# Designing a minibinder against RecX

The target is regulatory protein RecX from Leyella lascolaii: MAQLKNMTEEQALRRLAAMCSKAEHSSGEVDAKMRSWQMDDGARTRVAERLRSAGYVDDARFCRSFVHDKMEFDKWGRRKIETALYRKGVSRDIYAPVLDSISDSEYAEALRPMLEAKRRNTKARSDYELNAKLIKYALSRGYGMNIIRMCLDTDACPDTDGSDEDFF

The starting binder is an 80-residue miniprotein: SLDVRINRVLRRIGRRLLREIKRLRHRAARSDGDERARAEGEIAVLSAILRPIKRVAVPLLYKILQQEYEADPGGADADD

Predicted structure:
Amino acid sequence: MAQLKNMTEEQALRRLAAMCSKAEHSSGEVDAKMRSWQMDDGARTRVAERLRSAGYVDDARFCRSFVHDKMEFDKWGRRKIETALYRKGVSRDIYAPVLDSISDSEYAEALRPMLEAKRRNTKARSDYELNAKLIKYALSRGYGMNIIRMCLDTDACPDTDGSDEDFF
Amino acid sequence: SLDVRINRVLRRIGRRLLREIKRLRHRAARSDGDERARAEGEIAVLSAILRPIKRVAVPLLYKILQQEYEADPGGADADD
């Protein structure tokens, strides 16, 4: 059956509460769902407030869970996490302190094994080309250049006394 | 861009220096006495030239790749 476009506030509340009981959701995700049901601004505001006051939606709680999951299981860097949180409607006032509490060394600890594995599985004609591929990979995972330098300056082949025959 | 052009030149020079150093190392390994000492001296001079080229080329690589990423970060689309 096609989704009904005449969702009542009570029907929306029940469905969203069930959804939030199964997994954490941001206020932006909840609002997007209500927009898909074509609910007017007033109705969406009232339902969102009821969900928040009942504890079903809490953007700070969502943010902490999301950051933990993305770092632990998906190995995302800060920029990728920020972009996703912004798109999910989590305000900067909520996500900035959570992300600022994560040290550069924590990001480097997550990135190092990824780069080590990537190095083993990457063909390149030179160390310069290999490093370029590793940097591009880390950038695509959301890591900043400062974190990438931390990993490559300590775990990359050290700059040895000119024994690097294929460096360029 | 200018950075890319500079990088190409630095890499070309660097590859030529490394090729010559490799040739000289092979010669040194087959030589002794004055011939070996001369080859090793030439290696030292070329390595001294190579060092500043690496010192410029590596940071330039980081700069170029950061610029390319900022121009097209959409290539790392979130899998949300």

The binder's first two helices meet a helical surface of RecX, from Tyr128 to Arg149, and its acidic tail, which ends in Phe167 and Phe168. All structures and binding outcomes here come from computation, and none has been measured. Each design is compared with the working design, the best so far.

## 1. S47R

Problem: Binder Ser47, in helix 2, has no consistent contact with RecX. What does S47R do?

Solution: Predicted binding is essentially unchanged, and the change is dropped. Arg47 reaches target Asp161 and binder Ala57 meets Phe168, apparently adding little.

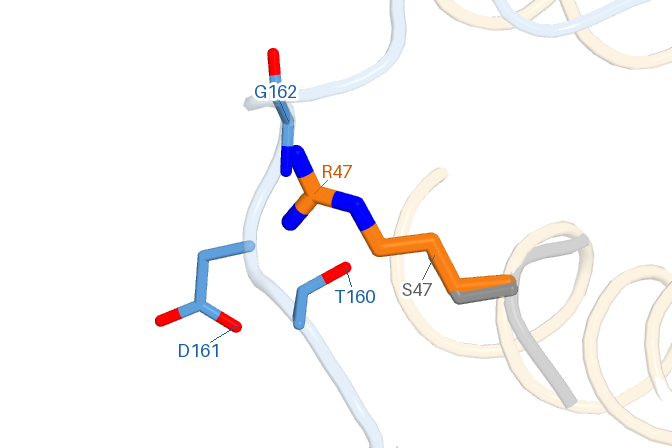
S47R beside target Thr160, Asp161 and Gly162, with the old side chain gray, the new one orange and target residues blue. Each close-up shows one of several predicted models, with close polar atoms joined by dashes; the discussion ignores those that don't recur across predictions.

## 2. R15H and R25A

Problem: In binder helix 1, Arg15 rests against target Phe168, while Arg25 grazes Asp161, Ser163 and Glu165. What follows from R15H with R25A?

Solution: Predicted binding is sharply reduced, with no reliable placement of the binder. Removing positive charge near the acidic tail may hurt, but this pair cannot show which change matters.

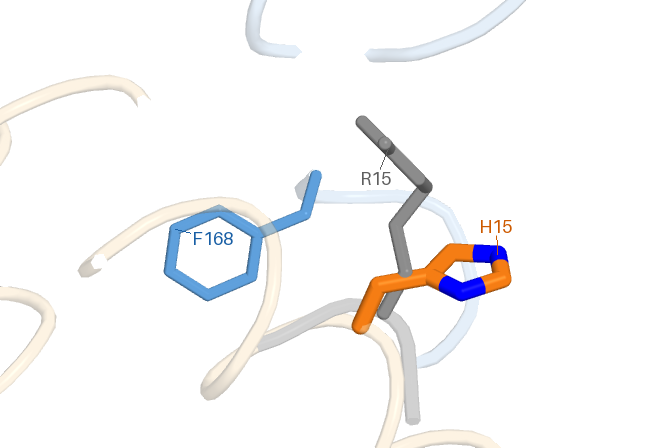
R15H near target Phe168.

## 3. L18E

Problem: Binder Leu18, in helix 1, touches target Phe168. How does L18E fare?

Solution: It is predicted to boost binding and becomes the working design. Glu18 lies against Glu165, Asp166 and Phe168 and hydrogen-bonds to the backbone of Phe167 and Phe168; binder Ala57 also meets Phe168. A carboxylate can accept bonds from backbone amides, which leucine's side chain cannot, and this may outweigh repulsion from the tail.

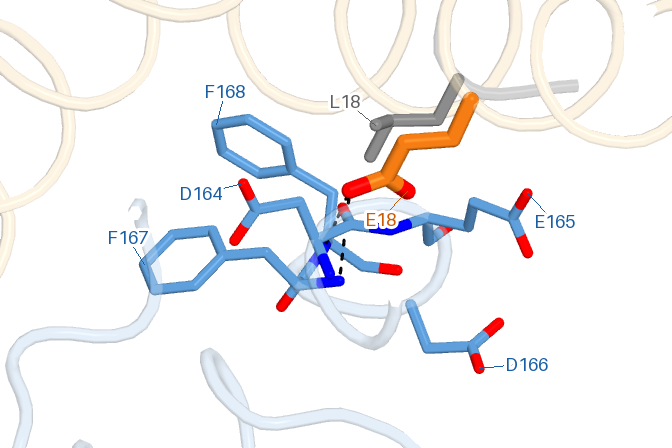
L18E beside target residues Asp164 through Phe168.

## 4. R15D and R25D

Problem: Binder Arg15 contacts target Phe168, and Arg25 now forms a salt bridge with Glu165. What happens with R15D and R25D?

Solution: The pair is predicted to be strongly deleterious, and no dependable complex emerges. The aspartates may repel the acidic tail, and Asp15 offers Phe168 little surface. The arginines stay.

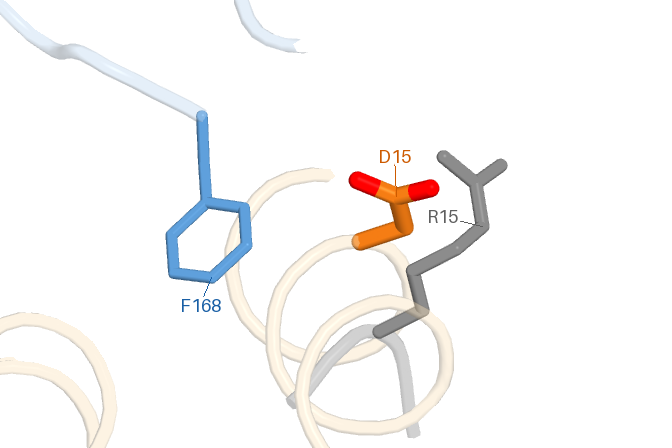
R15D near target Phe168.

## 5. Q67R

Problem: Binder Gln67, in helix 2, makes no lasting target contact. Does Q67R matter?

Solution: The change is predicted to be neutral and is not kept. Arg67 finds no partner either, although binder Tyr69 gains a hydrogen bond to the backbone of target Leu139.

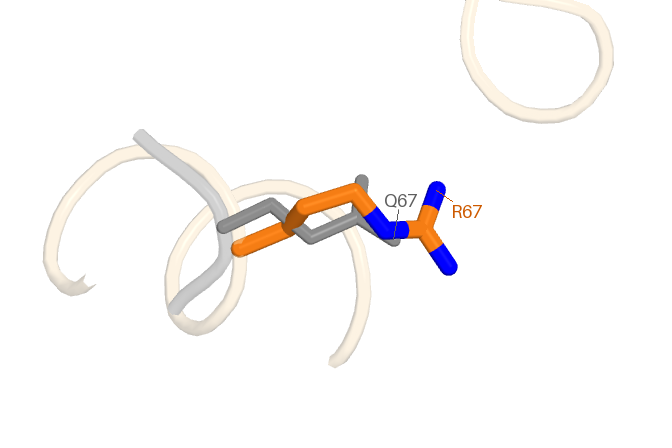
Q67R, with no target residue near enough to draw.

## 6. R25A

Problem: Binder Arg25 pairs with target Glu165. What does R25A do alone?

Solution: Predicted binding holds level, and the working design stands. Ala25 only brushes Glu165, so the salt bridge seems dispensable. This points toward R15H as the trouble in design 2, though that design lacked Glu18.

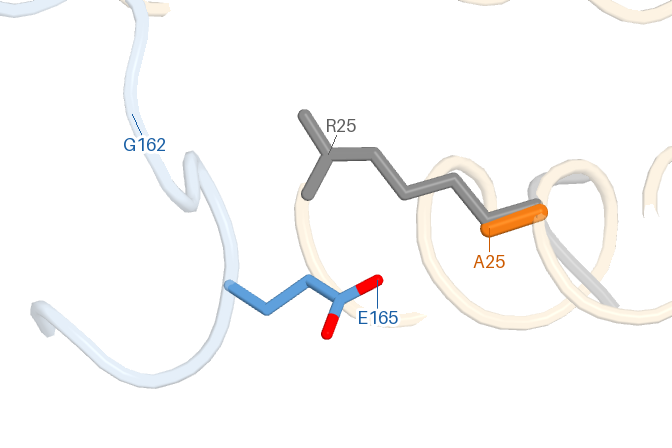
R25A near target Gly162 and Glu165.

## 7. N7D and V58M

Problem: Binder Asn7, in helix 1, hydrogen-bonds to target Tyr128, and Val58, in helix 2, touches Phe167. What comes of N7D with V58M?

Solution: Predicted binding is improved, and both changes join Glu18 in the working design. Asp7 keeps the Tyr128 bond, while Met58 spans Asn131 and Phe167. Binder Lys54 gains a hydrogen bond to the Ser163 backbone, and Tyr62 one to Asp153. Methionine's reach may help seat the tail against the helical surface, but neither change is tested alone.

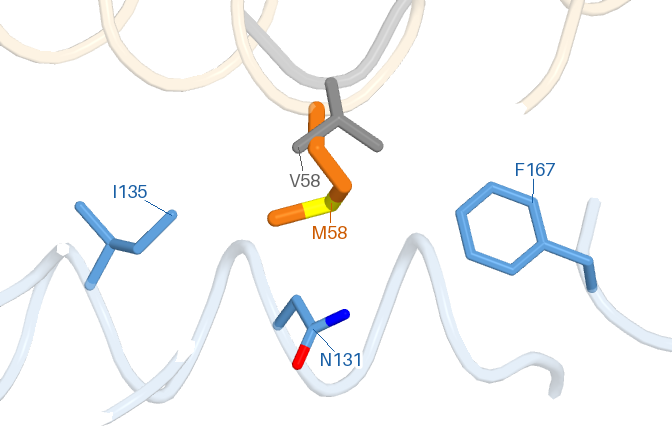
V58M among target Asn131, Ile135 and Phe167.

## 8. L50I and A57Y

Problem: In binder helix 2, Leu50 contacts target Asp164 and Phe168, and Ala57 contacts Phe168. How do L50I and A57Y fare together?

Solution: They are predicted to diminish binding greatly and are discarded. Ile50 retains only Phe168, while Tyr57 reaches Tyr128, Phe167 and Phe168. Binder Asp7 loses its bond to Tyr128, Ser47 its bond to Asp164, and Arg11 its contact with Phe168. The added ring may crowd this aromatic cluster, though Ile50 could contribute.

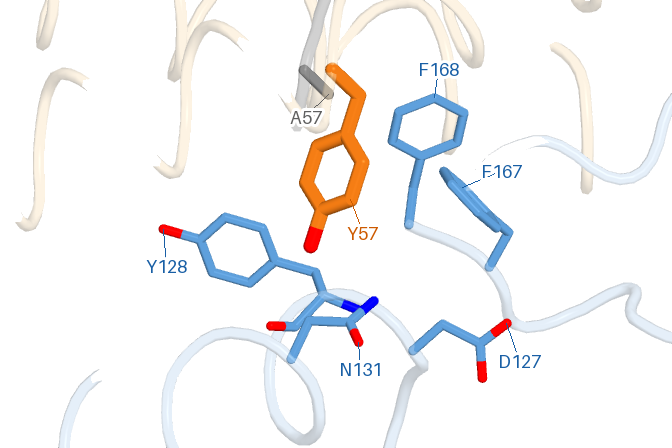
A57Y among target Tyr128, Phe167 and Phe168.

## 9. L61W

Problem: Binder Leu61, in helix 2, nestles among target Tyr128, Asn131, Ala132 and Ile135. What is the effect of L61W?

Solution: Predicted binding is severely reduced, and the binder's position becomes uncertain. Tryptophan is probably too large for this closely fitted spot, so Leu61 stays.

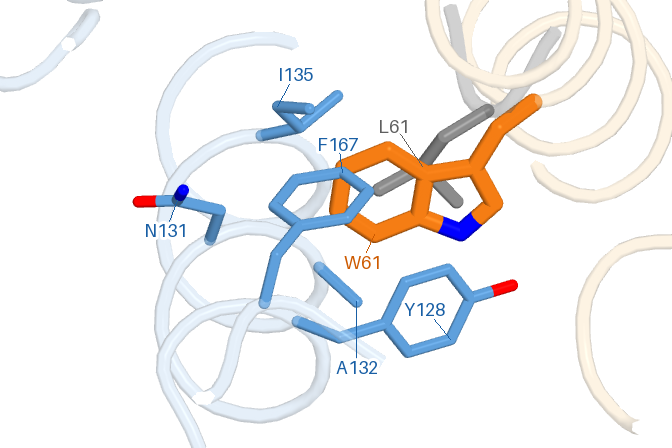
L61W among target Tyr128, Asn131, Ala132 and Ile135.

## 10. K54I

Problem: Binder Lys54, in helix 2, hydrogen-bonds to the target's Ser163 backbone, forms a salt bridge with Asp164 and touches Phe167. What does K54I bring?

Solution: The swap is predicted to be neutral and is set aside. Ile54 lies against Phe167 and Phe168, so nonpolar contact may make up for the lost polar bonds.

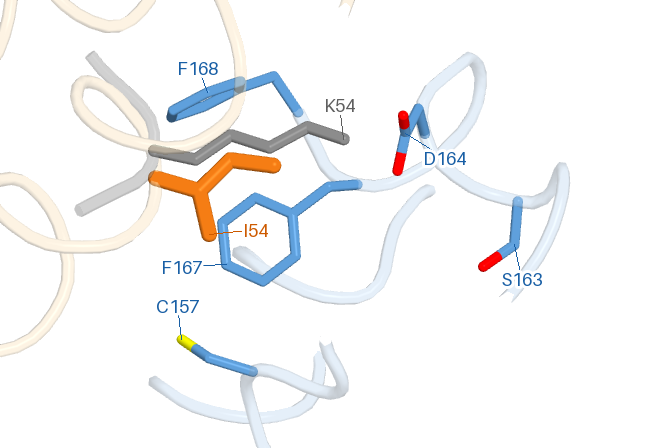
K54I near target Ser163, Asp164, Phe167 and Phe168.

## 11. R25K

Problem: Binder Arg25 now forms salt bridges with target Asp164 and Glu165. How does R25K compare?

Solution: Predicted binding is about unchanged, so Arg25 remains. Lys25 pairs only with Glu165, and binder Asp80 loses its salt bridge to target Lys80. As with alanine, little seems to depend on position 25.

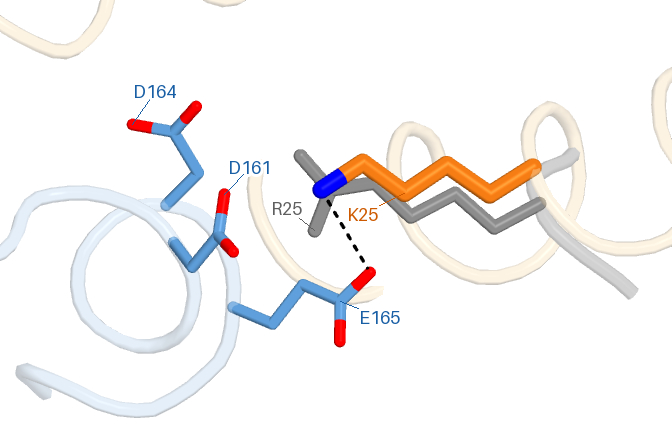
R25K near target Asp161, Asp164 and Glu165.

## 12. L50V

Problem: Binder Leu50 sits against target Asp164 and Phe168. What happens with L50V?

Solution: This design is predicted to bind about as well and is not adopted. Val50 makes no regular target contact, while binder Glu18 settles against Phe167. Leucine's contacts appear expendable, which makes A57Y the likelier problem in design 8.

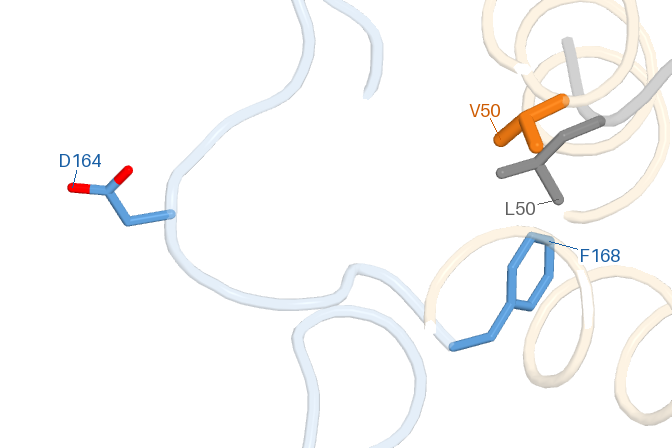
L50V near target Asp164 and Phe168.

## 13. L50H

Problem: With binder Leu50 still against target Asp164 and Phe168, what does L50H do?

Solution: It is predicted to be highly deleterious and is dropped. The binder shifts, and His50 has no stable partner. Binder Arg11 and Arg15 leave Phe168, and Glu18 leaves Glu165 to bond with the Asp127 backbone, close to that residue's like charge. Since valine loses contact harmlessly, histidine's bulkier, polar ring may be what unsettles the tail.

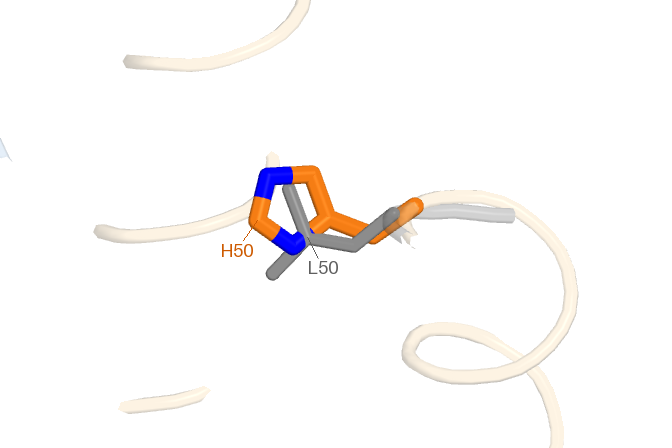
L50H with the old binder overlaid on the new pose and no target residue near enough to draw.

## 14. M58L and L61V

Problem: Binder Met58 bridges target Asn131 and Phe167, and Leu61 touches Tyr128, Asn131, Ala132 and Ile135. What follows from M58L with L61V?

Solution: Predicted binding is greatly reduced, and neither change is kept. Leu58 misses Phe167, and Val61 misses Asn131 and Ile135. Binder Tyr62 also loses its bond to Asp153, and Tyr69 its contact with Leu139. Shorter side chains probably underfill the interface, though their separate effects are unknown.

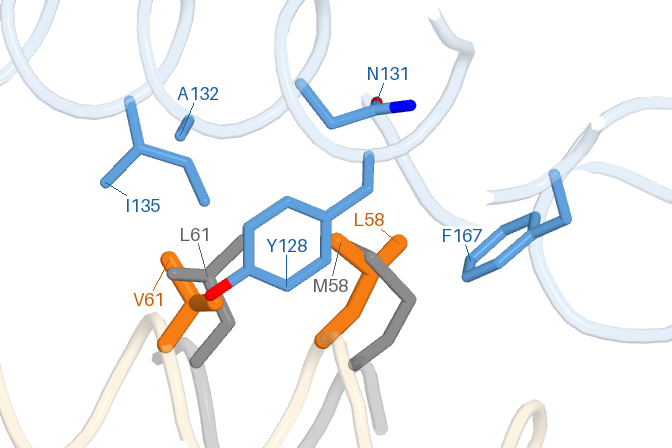
L61V and M58L near target Tyr128, Asn131, Ala132, Ile135 and Phe167.

## 15. R11L and R15E

Problem: In binder helix 1, Arg11 touches target Tyr128 and Phe168, and Arg15 touches Phe168. How do R11L and R15E fare?

Solution: The pair is predicted to diminish binding markedly and is rejected. Leu11 keeps only Tyr128, and Glu15 hydrogen-bonds to Ser126 instead of meeting Phe168. Binder Met58 gains Leu152, but Asp7 loses its Tyr128 bond and Glu18 parts from Glu165 and Asp166. The arginines' length and charge may together hold the tail's end.

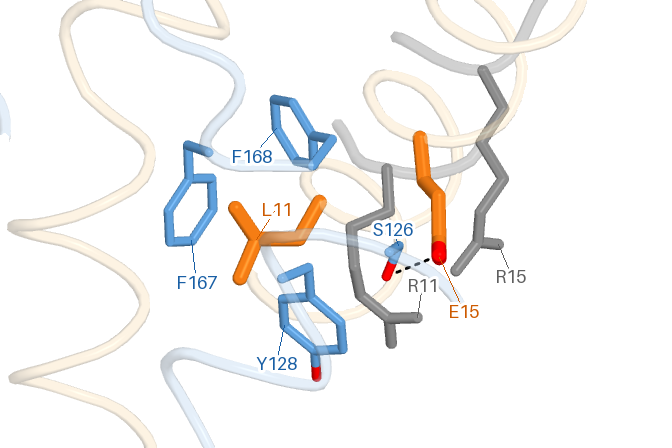
R15E and R11L near target Ser126, Tyr128, Phe167 and Phe168.

## 16. K54F and Q66N

Problem: Binder Lys54 engages target Ser163, Asp164 and Phe167, while Gln66, also in helix 2, contacts Met145. What do K54F and Q66N do?

Solution: Predicted binding is much reduced, and both changes are dropped. Asn66 keeps Met145, but the binder shifts and Phe54 merely skims Asp127 and Asn131. As in design 13, binder Arg11 and Arg15 leave Phe168, and Glu18 moves toward Asp127. Isoleucine is tolerated at 54, so ring bulk is a likelier cause than lost charge, though Q66N may contribute.

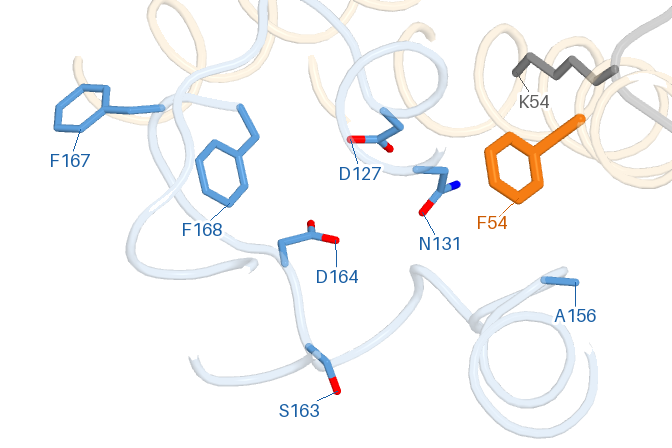
K54F near target Asp127, Asn131, Asp164 and Phe167.

## What RecX wants from a binder

The best is design 7, carrying N7D, L18E and V58M: SLDVRIDRVLRRIGRRLEREIKRLRHRAARSDGDERARAEGEIAVLSAILRPIKRVAMPLLYKILQQEYEADPGGADADD

Its modelled interface is confident, and its predicted binding is greatly improved over the start.

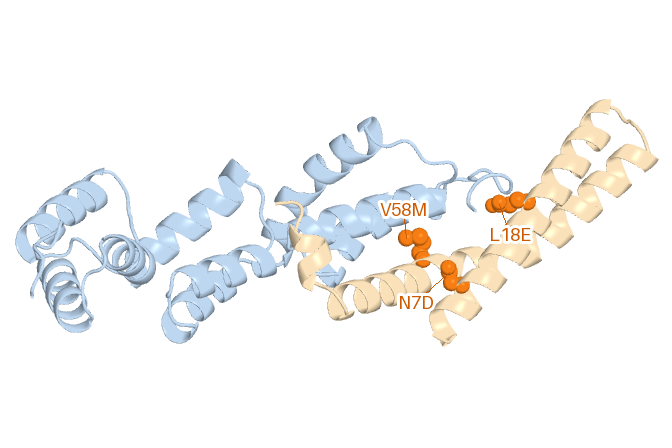
The final complex, with RecX pale blue, the binder pale orange and side chains that differ from the start as orange spheres.

The predictions favor holding the target's tail and helical surface together. At the tail, they favor binder Glu18 bonding to the backbone, with long, basic Arg11 and Arg15 against Phe168. Every design replacing Arg15 fares much worse, although each carries another change.

On the helical surface, they favor a medium-sized nonpolar Leu61, alongside flexible Met58 reaching Phe167 and Asp7 bonding to Tyr128; these last two help as a pair. Binder Tyr62, Leu65 and Tyr69 extend the contact over Ile135, Leu139 and Met145, but are never varied.

Positions 25, 47 and 67 tolerate the single changes tried, as do valine at 50 and isoleucine at 54. The predictions argue against histidine at 50 and tryptophan at 61 and, less certainly because the changes are paired, against rings at 54 or 57, acids at 15, and shortening 58 and 61 together.